Side chain choices for a minibinder against PsiF

The site on PsiF, a phosphate starvation-inducible protein from Gammaproteobacteria, poses a problem of mixed chemistry. Methionines and leucines lie among lysines, aspartates and glutamines, so a binder has to cover greasy groups without stranding polar ones away from water. Nothing here is measured in a lab: structures and outcomes alike are computed predictions.

The target sequence is: MTVCSKDASAKALKGDERKAFMSSCLKKDAPAPEKKGLTPQQQKMGECNGQATQQSLKGDDRKKFMSACLKKQG

The starting 90-residue minibinder is: GLPMSKAENLELIQQIRNTVLDIIKGIDGKKDPKKIALHKLAKKYAAEISAAERKIEAMKASDKAAMSKILDRAMDMAEELNKLHKAIEN

Folding the sequences together gives this model.
Amino acid sequence: MTVCSKDASAKALKGDERKAFMSSCLKKDAPAPEKKGLTPQQQKMGECNGQATQQSLKGDDRKKFMSACLKKQG
Amino acid sequence: GLPMSKAENLELIQQIRNTVLDIIKGIDGKKDPKKIALHKLAKKYAAEISAAERKIEAMKASDKAAMSKILDRAMDMAEELNKLHKAIEN
């Protein structure tokens, strides 16, 4: 499940609003469909790093987030 | 926040090690000089991360600042490899 899909569900977006959100969010995450040569684990690490950066996580908070994120499917 | 425990540091560095090993397996077409160089660097970093894991295993649970520094470096190594791999594939 992509981050965009999870975010849309968490925001209770439905119908046209969900469709618009997903379209915009997926374009901002355009690197995900263009991950040439990257393995699934590399892609997961990149996604987790991006999420940690988006949340402004640094230091030990970032490391704790990364540890949990890398263990999860997604 | 709170410093990571020894167990948490070990878990994270093992995940980082797995990611670097994955990068090594994912480099195709080793006739490209840039991919050859990346493959060699990834192997070097994998060895360094494995040694760092063993160092953390031997450290006292109270050495959290030292373990955190080791983890920061390991995370930087893996991120560097990812960026280089992505740049080569573009």

The binder meets the target mainly through its first and third helices. Each mutant is built on the running best and compared with it, and its swaps carry forward only if predicted affinity increases. Residues belong to the binder unless marked as the target's.

Met75Phe, in the third helix, leaves predicted affinity about the same. The methionine rests against target Lys63, whereas the ring lies against target Met45 and Met66. Aromatic rings generally suit methionine, but this exchange of partners brings no net benefit.

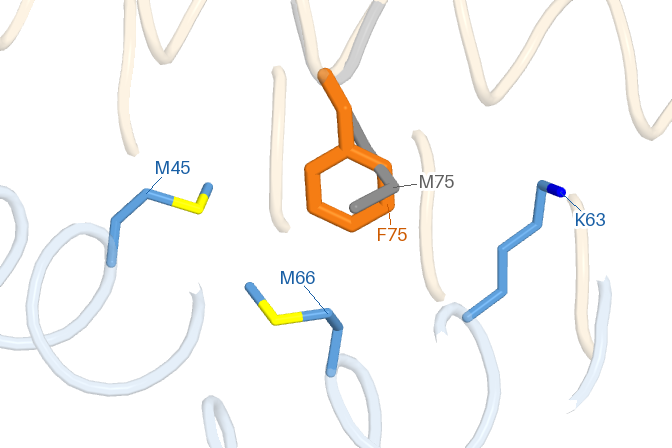
Met75Phe is shown with target Met45, Lys63 and Met66, with the old side chain gray, the new one orange and target residues blue. These views use one predicted model apiece and draw its polar contacts as dashes; some don't hold up in repeat predictions, and the text doesn't count them.

With Pro3Lys, in the N-terminal loop, predicted affinity holds steady. Proline only grazes target Asp60 and Lys64, while lysine forms a salt bridge with that aspartate. An ion pair on a flexible end may earn little because water competes for both charges.

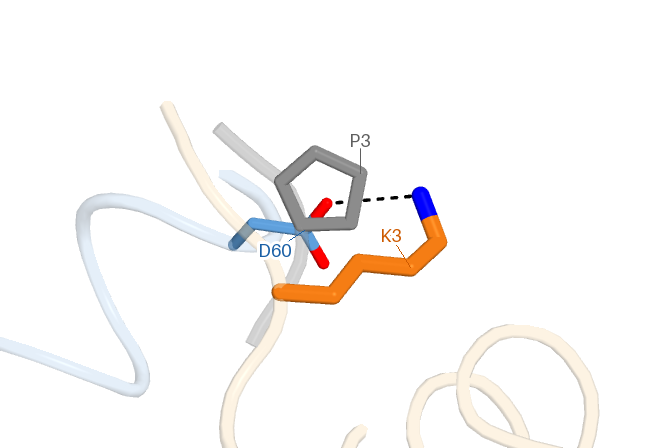
Pro3Lys is shown beside target Asp60.

Lys25Asn, in the first helix, makes no real difference to predicted affinity. Neither side chain keeps a contact with the target, so removing the charge presumably leaves the interface much as it is.

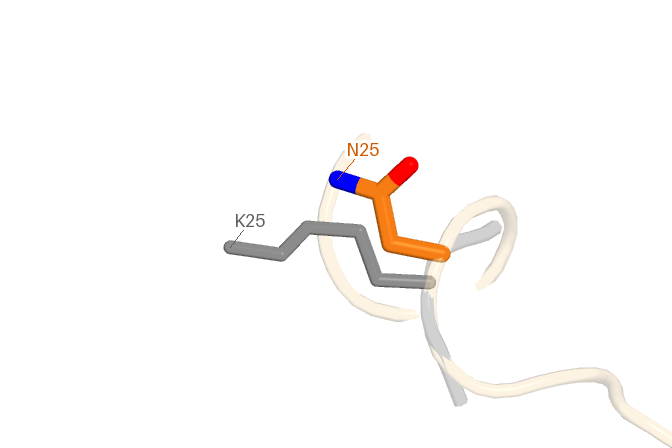
Lys25Asn is shown with no target residue near enough to draw.

Next door, Gly26Gln leaves predicted affinity level. Glycine hardly reaches target Gly37 and Thr39, and glutamine settles against both. Meanwhile Thr19 loses touch with target Gln41, which may offset the added coverage of this loop.

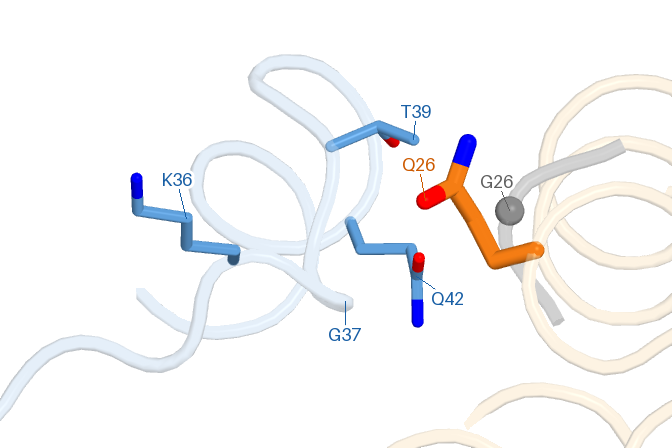
Gly26Gln is shown with target Lys36, Gly37, Thr39 and Gln42.

Met75Leu and Asn82Met come together in the third helix, and predicted affinity is essentially unchanged. Leu75 retains target Lys63 and adds target Met66, while position 82 trades its hydrogen bonds to target Gln42 for nonpolar contact with target Met45. Contacts along the first helix also shift. Gains and losses may cancel, though the two swaps cannot be judged separately.

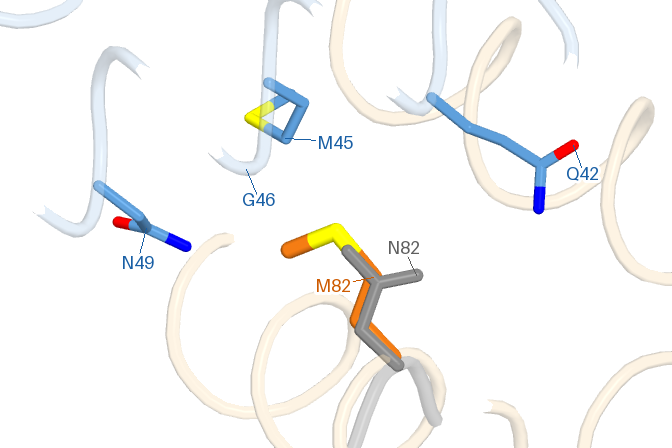
Asn82Met is shown with target Gln42, Met45, Gly46 and Asn49.

With Leu71Tyr, in the third helix, predicted affinity decreases. Leucine lies along target Lys63, whose hydrocarbon stem makes a reasonable nonpolar partner. The mutant cannot be placed reliably on the target, so there are no new contacts to read, but the larger, hydroxyl-tipped ring may not fit.

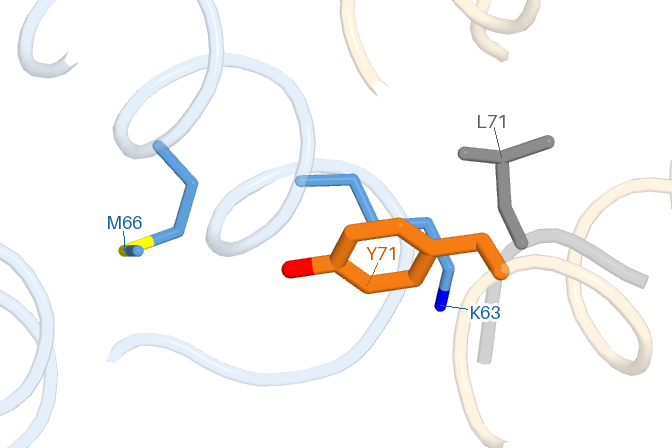
Leu71Tyr is shown with target Lys63 and Met66.

Pairing His85Met with Glu89Tyr, at the end of the third helix, keeps predicted affinity about where it is. Methionine gives up histidine's hydrogen bonds to target Gln42 and the backbone of target Gly37, but stays against target Leu38. Tyrosine covers target Lys36 and Gly37, which glutamate only skims. That extra packing could be compensating for the lost bonds.

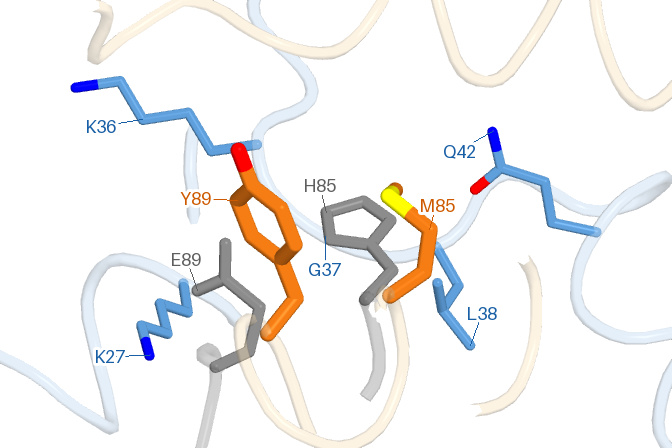
His85Met and Glu89Tyr are shown with target Lys36, Gly37, Leu38 and Gln42.

Asp22Ser, in the first helix, increases predicted affinity and gives a new running best. Both side chains hydrogen bond to target Thr39 and touch target Gln41, and in the mutant Ile16 also reaches target Met45. A likely reading is that serine makes the same bond without the cost of pulling water off a carboxylate beside neutral partners.

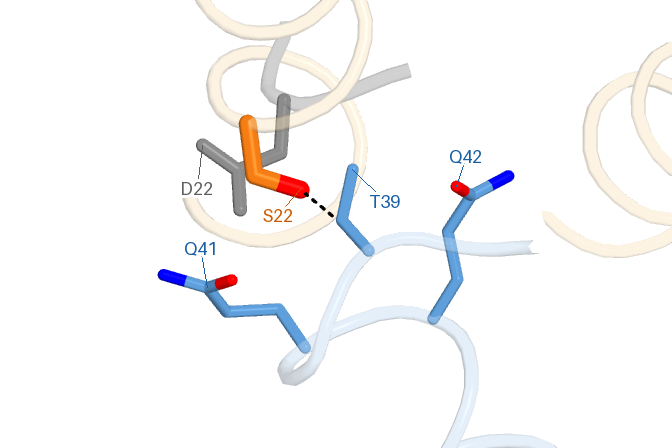
Asp22Ser is shown with target Thr39, Gln41 and Gln42.

On that background, Ile16Met in the first helix decreases predicted affinity. Either residue contacts target Met45. Thr19 loses target Gln42, but new contacts appear elsewhere, so the interface offers no clear explanation. Methionine's greater flexibility may make it more costly to hold in place.

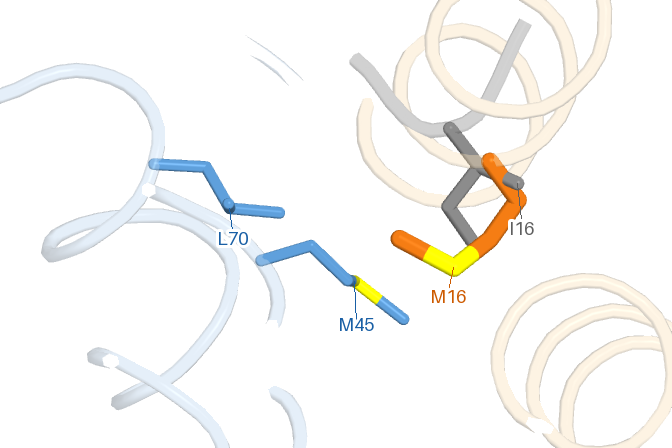
Ile16Met is shown with target Met45 and Leu70.

Lys35Tyr changes the second helix, and predicted affinity increases, so Tyr35 joins Ser22 in the running best. Neither lysine nor tyrosine has a lasting contact with the target, and Ile16 slips away from target Met45. The contacts do not explain this gain.

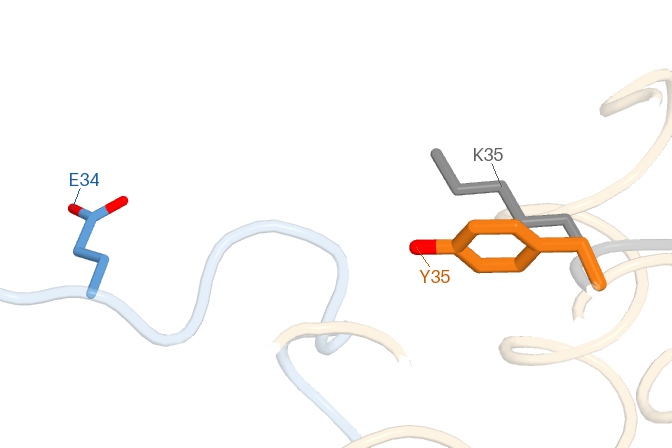
Lys35Tyr is shown with target Glu34.

Ile27Val, in the first helix, has no appreciable effect on predicted affinity. The swap trims one carbon from a side chain that does not steadily engage the target in either form.

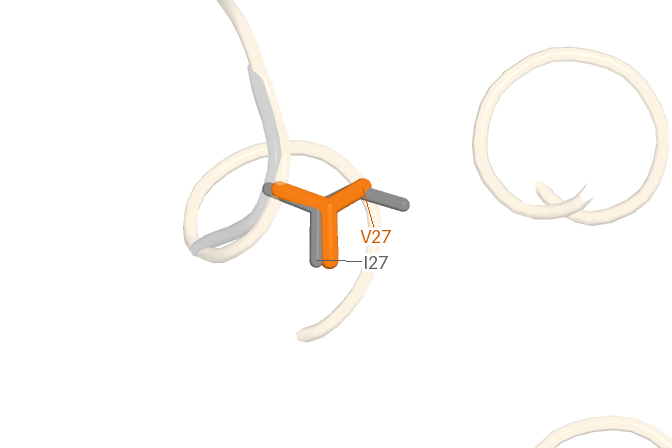
Ile27Val is shown without target residues, as none lies close enough.

When His85Asn is made in the third helix, predicted affinity decreases sharply. Histidine hydrogen bonds to target Gly37 and Gln42 while leaning on target Leu38, and the mutant has no trustworthy bound arrangement to compare. Asparagine may be too short and polar to cover that leucine. This would fit the earlier tolerance of methionine, although that mutant also carries Tyr89.

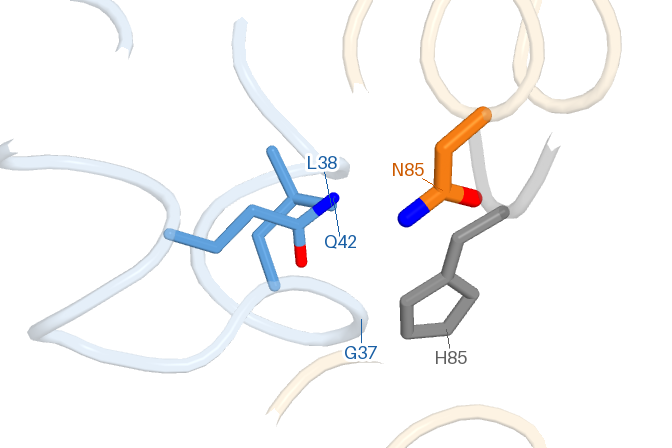
His85Asn is shown with target Gly37, Leu38 and Gln42.

Thr19Ser removes a methyl group from the first helix, and predicted affinity decreases. Threonine touches target Gln41, Gln42 and Met45, whereas serine keeps only the first of these. Ala78 also loses target Met45, though Ile16 regains it. The methyl probably fills a small space between the two proteins.

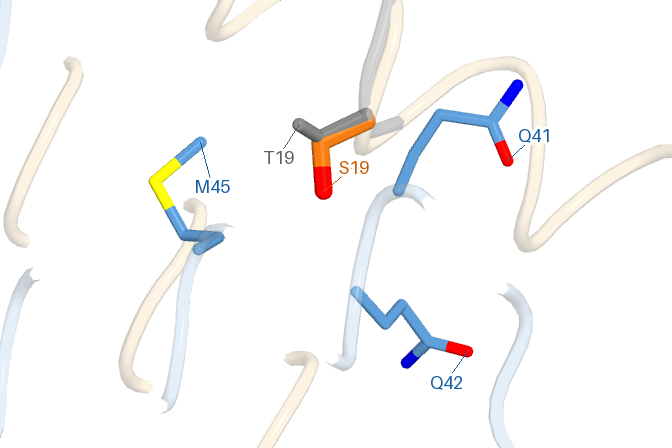
Thr19Ser is shown with target Gln41, Gln42 and Met45.

With Glu79Leu, in the third helix, predicted affinity increases, and the swap is carried forward. Glutamate has no stable partner on the target, but leucine sits against target Met45 and Asn49. Met75 also shifts from target Lys63 to target Met45 and Met66. Replacing the charge appears to let a nonpolar cluster form around the target's methionines.

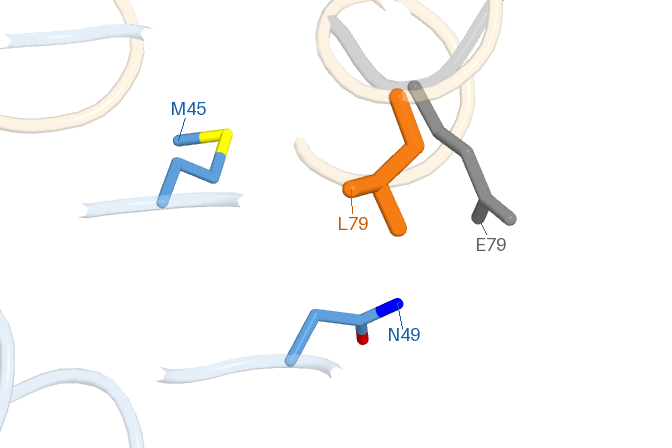
Glu79Leu is shown with target Met45 and Asn49.

Ile23Leu, in the first helix, leaves predicted affinity much the same. Both isomers rest on target Gln42, so the position of the branch seems unimportant. Added contacts from Met4 to target Asp60 and from Ile16 to target Met45 bring no evident advantage.

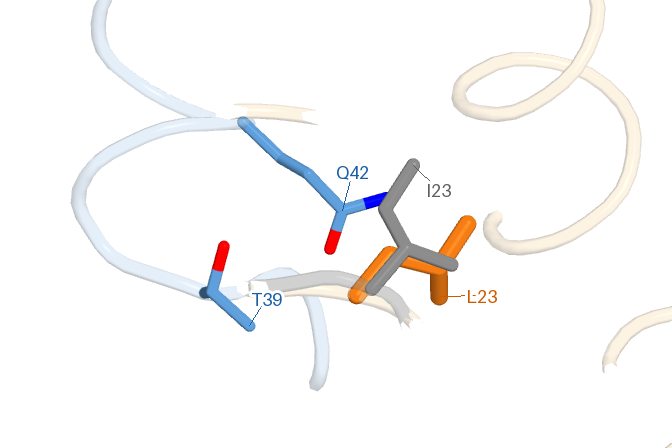
Ile23Leu is shown with target Thr39 and Gln42.

Gln15Met in the first helix and Glu89Leu in the third together increase predicted affinity, and both are kept. Where glutamine touches only target Leu70, methionine also reaches target Ser67 and Lys71. Leu89 keeps glutamate's contact with target Gly37 and adds target Leu38. Each puts a nonpolar side chain beside a target leucine, a plausible source of the gain, but neither can be credited alone.

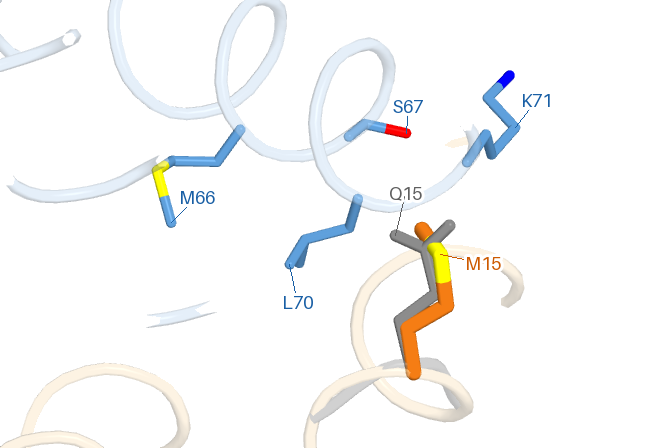
Gln15Met is shown with target Met66, Ser67, Leu70 and Lys71.

The best design overall carries Gln15Met, Asp22Ser, Lys35Tyr, Glu79Leu and Glu89Leu. Its predicted affinity is far higher than that of the start, and its interface is modelled with confidence.

Its sequence is: GLPMSKAENLELIQMIRNTVLSIIKGIDGKKDPKYIALHKLAKKYAAEISAAERKIEAMKASDKAAMSKILDRAMDMALELNKLHKAILN

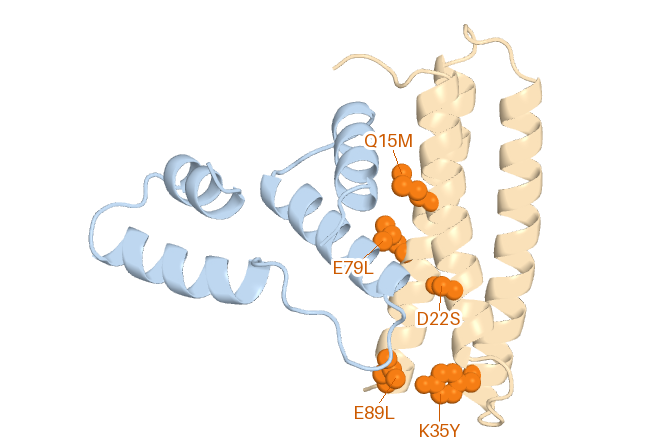
The whole final complex is shown with the target pale blue, the binder pale orange and the side chains that differ from the start as orange spheres.

Against this target, the predictions favor a nonpolar center with polar contacts around it. Thr19, Met75, Ala78 and Leu79 surround target Met45, with threonine preferred over serine at 19 and leucine over glutamate at 79. Met15 and Leu89, favored as a pair, extend the packing to target Leu70 and Leu38. Beside target Thr39, a small neutral hydrogen bonding residue at 22 does better than an acid. Position 85 seems to need enough bulk to cover target Leu38, which histidine supplies while also bonding to target Gln42. Leu71 lies along target Lys63, and Glu8, Glu11 and Asp72 pair with target Lys64, Lys71 and Lys63 respectively, though no mutant tests those salt bridges. Tyr35 is favored for reasons the contacts leave open.

The predictions argue against tyrosine at 71, methionine at 16, serine at 19 and especially asparagine at 85. They also suggest that an added contact is not enough in itself, since new ones from positions 3 and 26 leave predicted affinity about the same.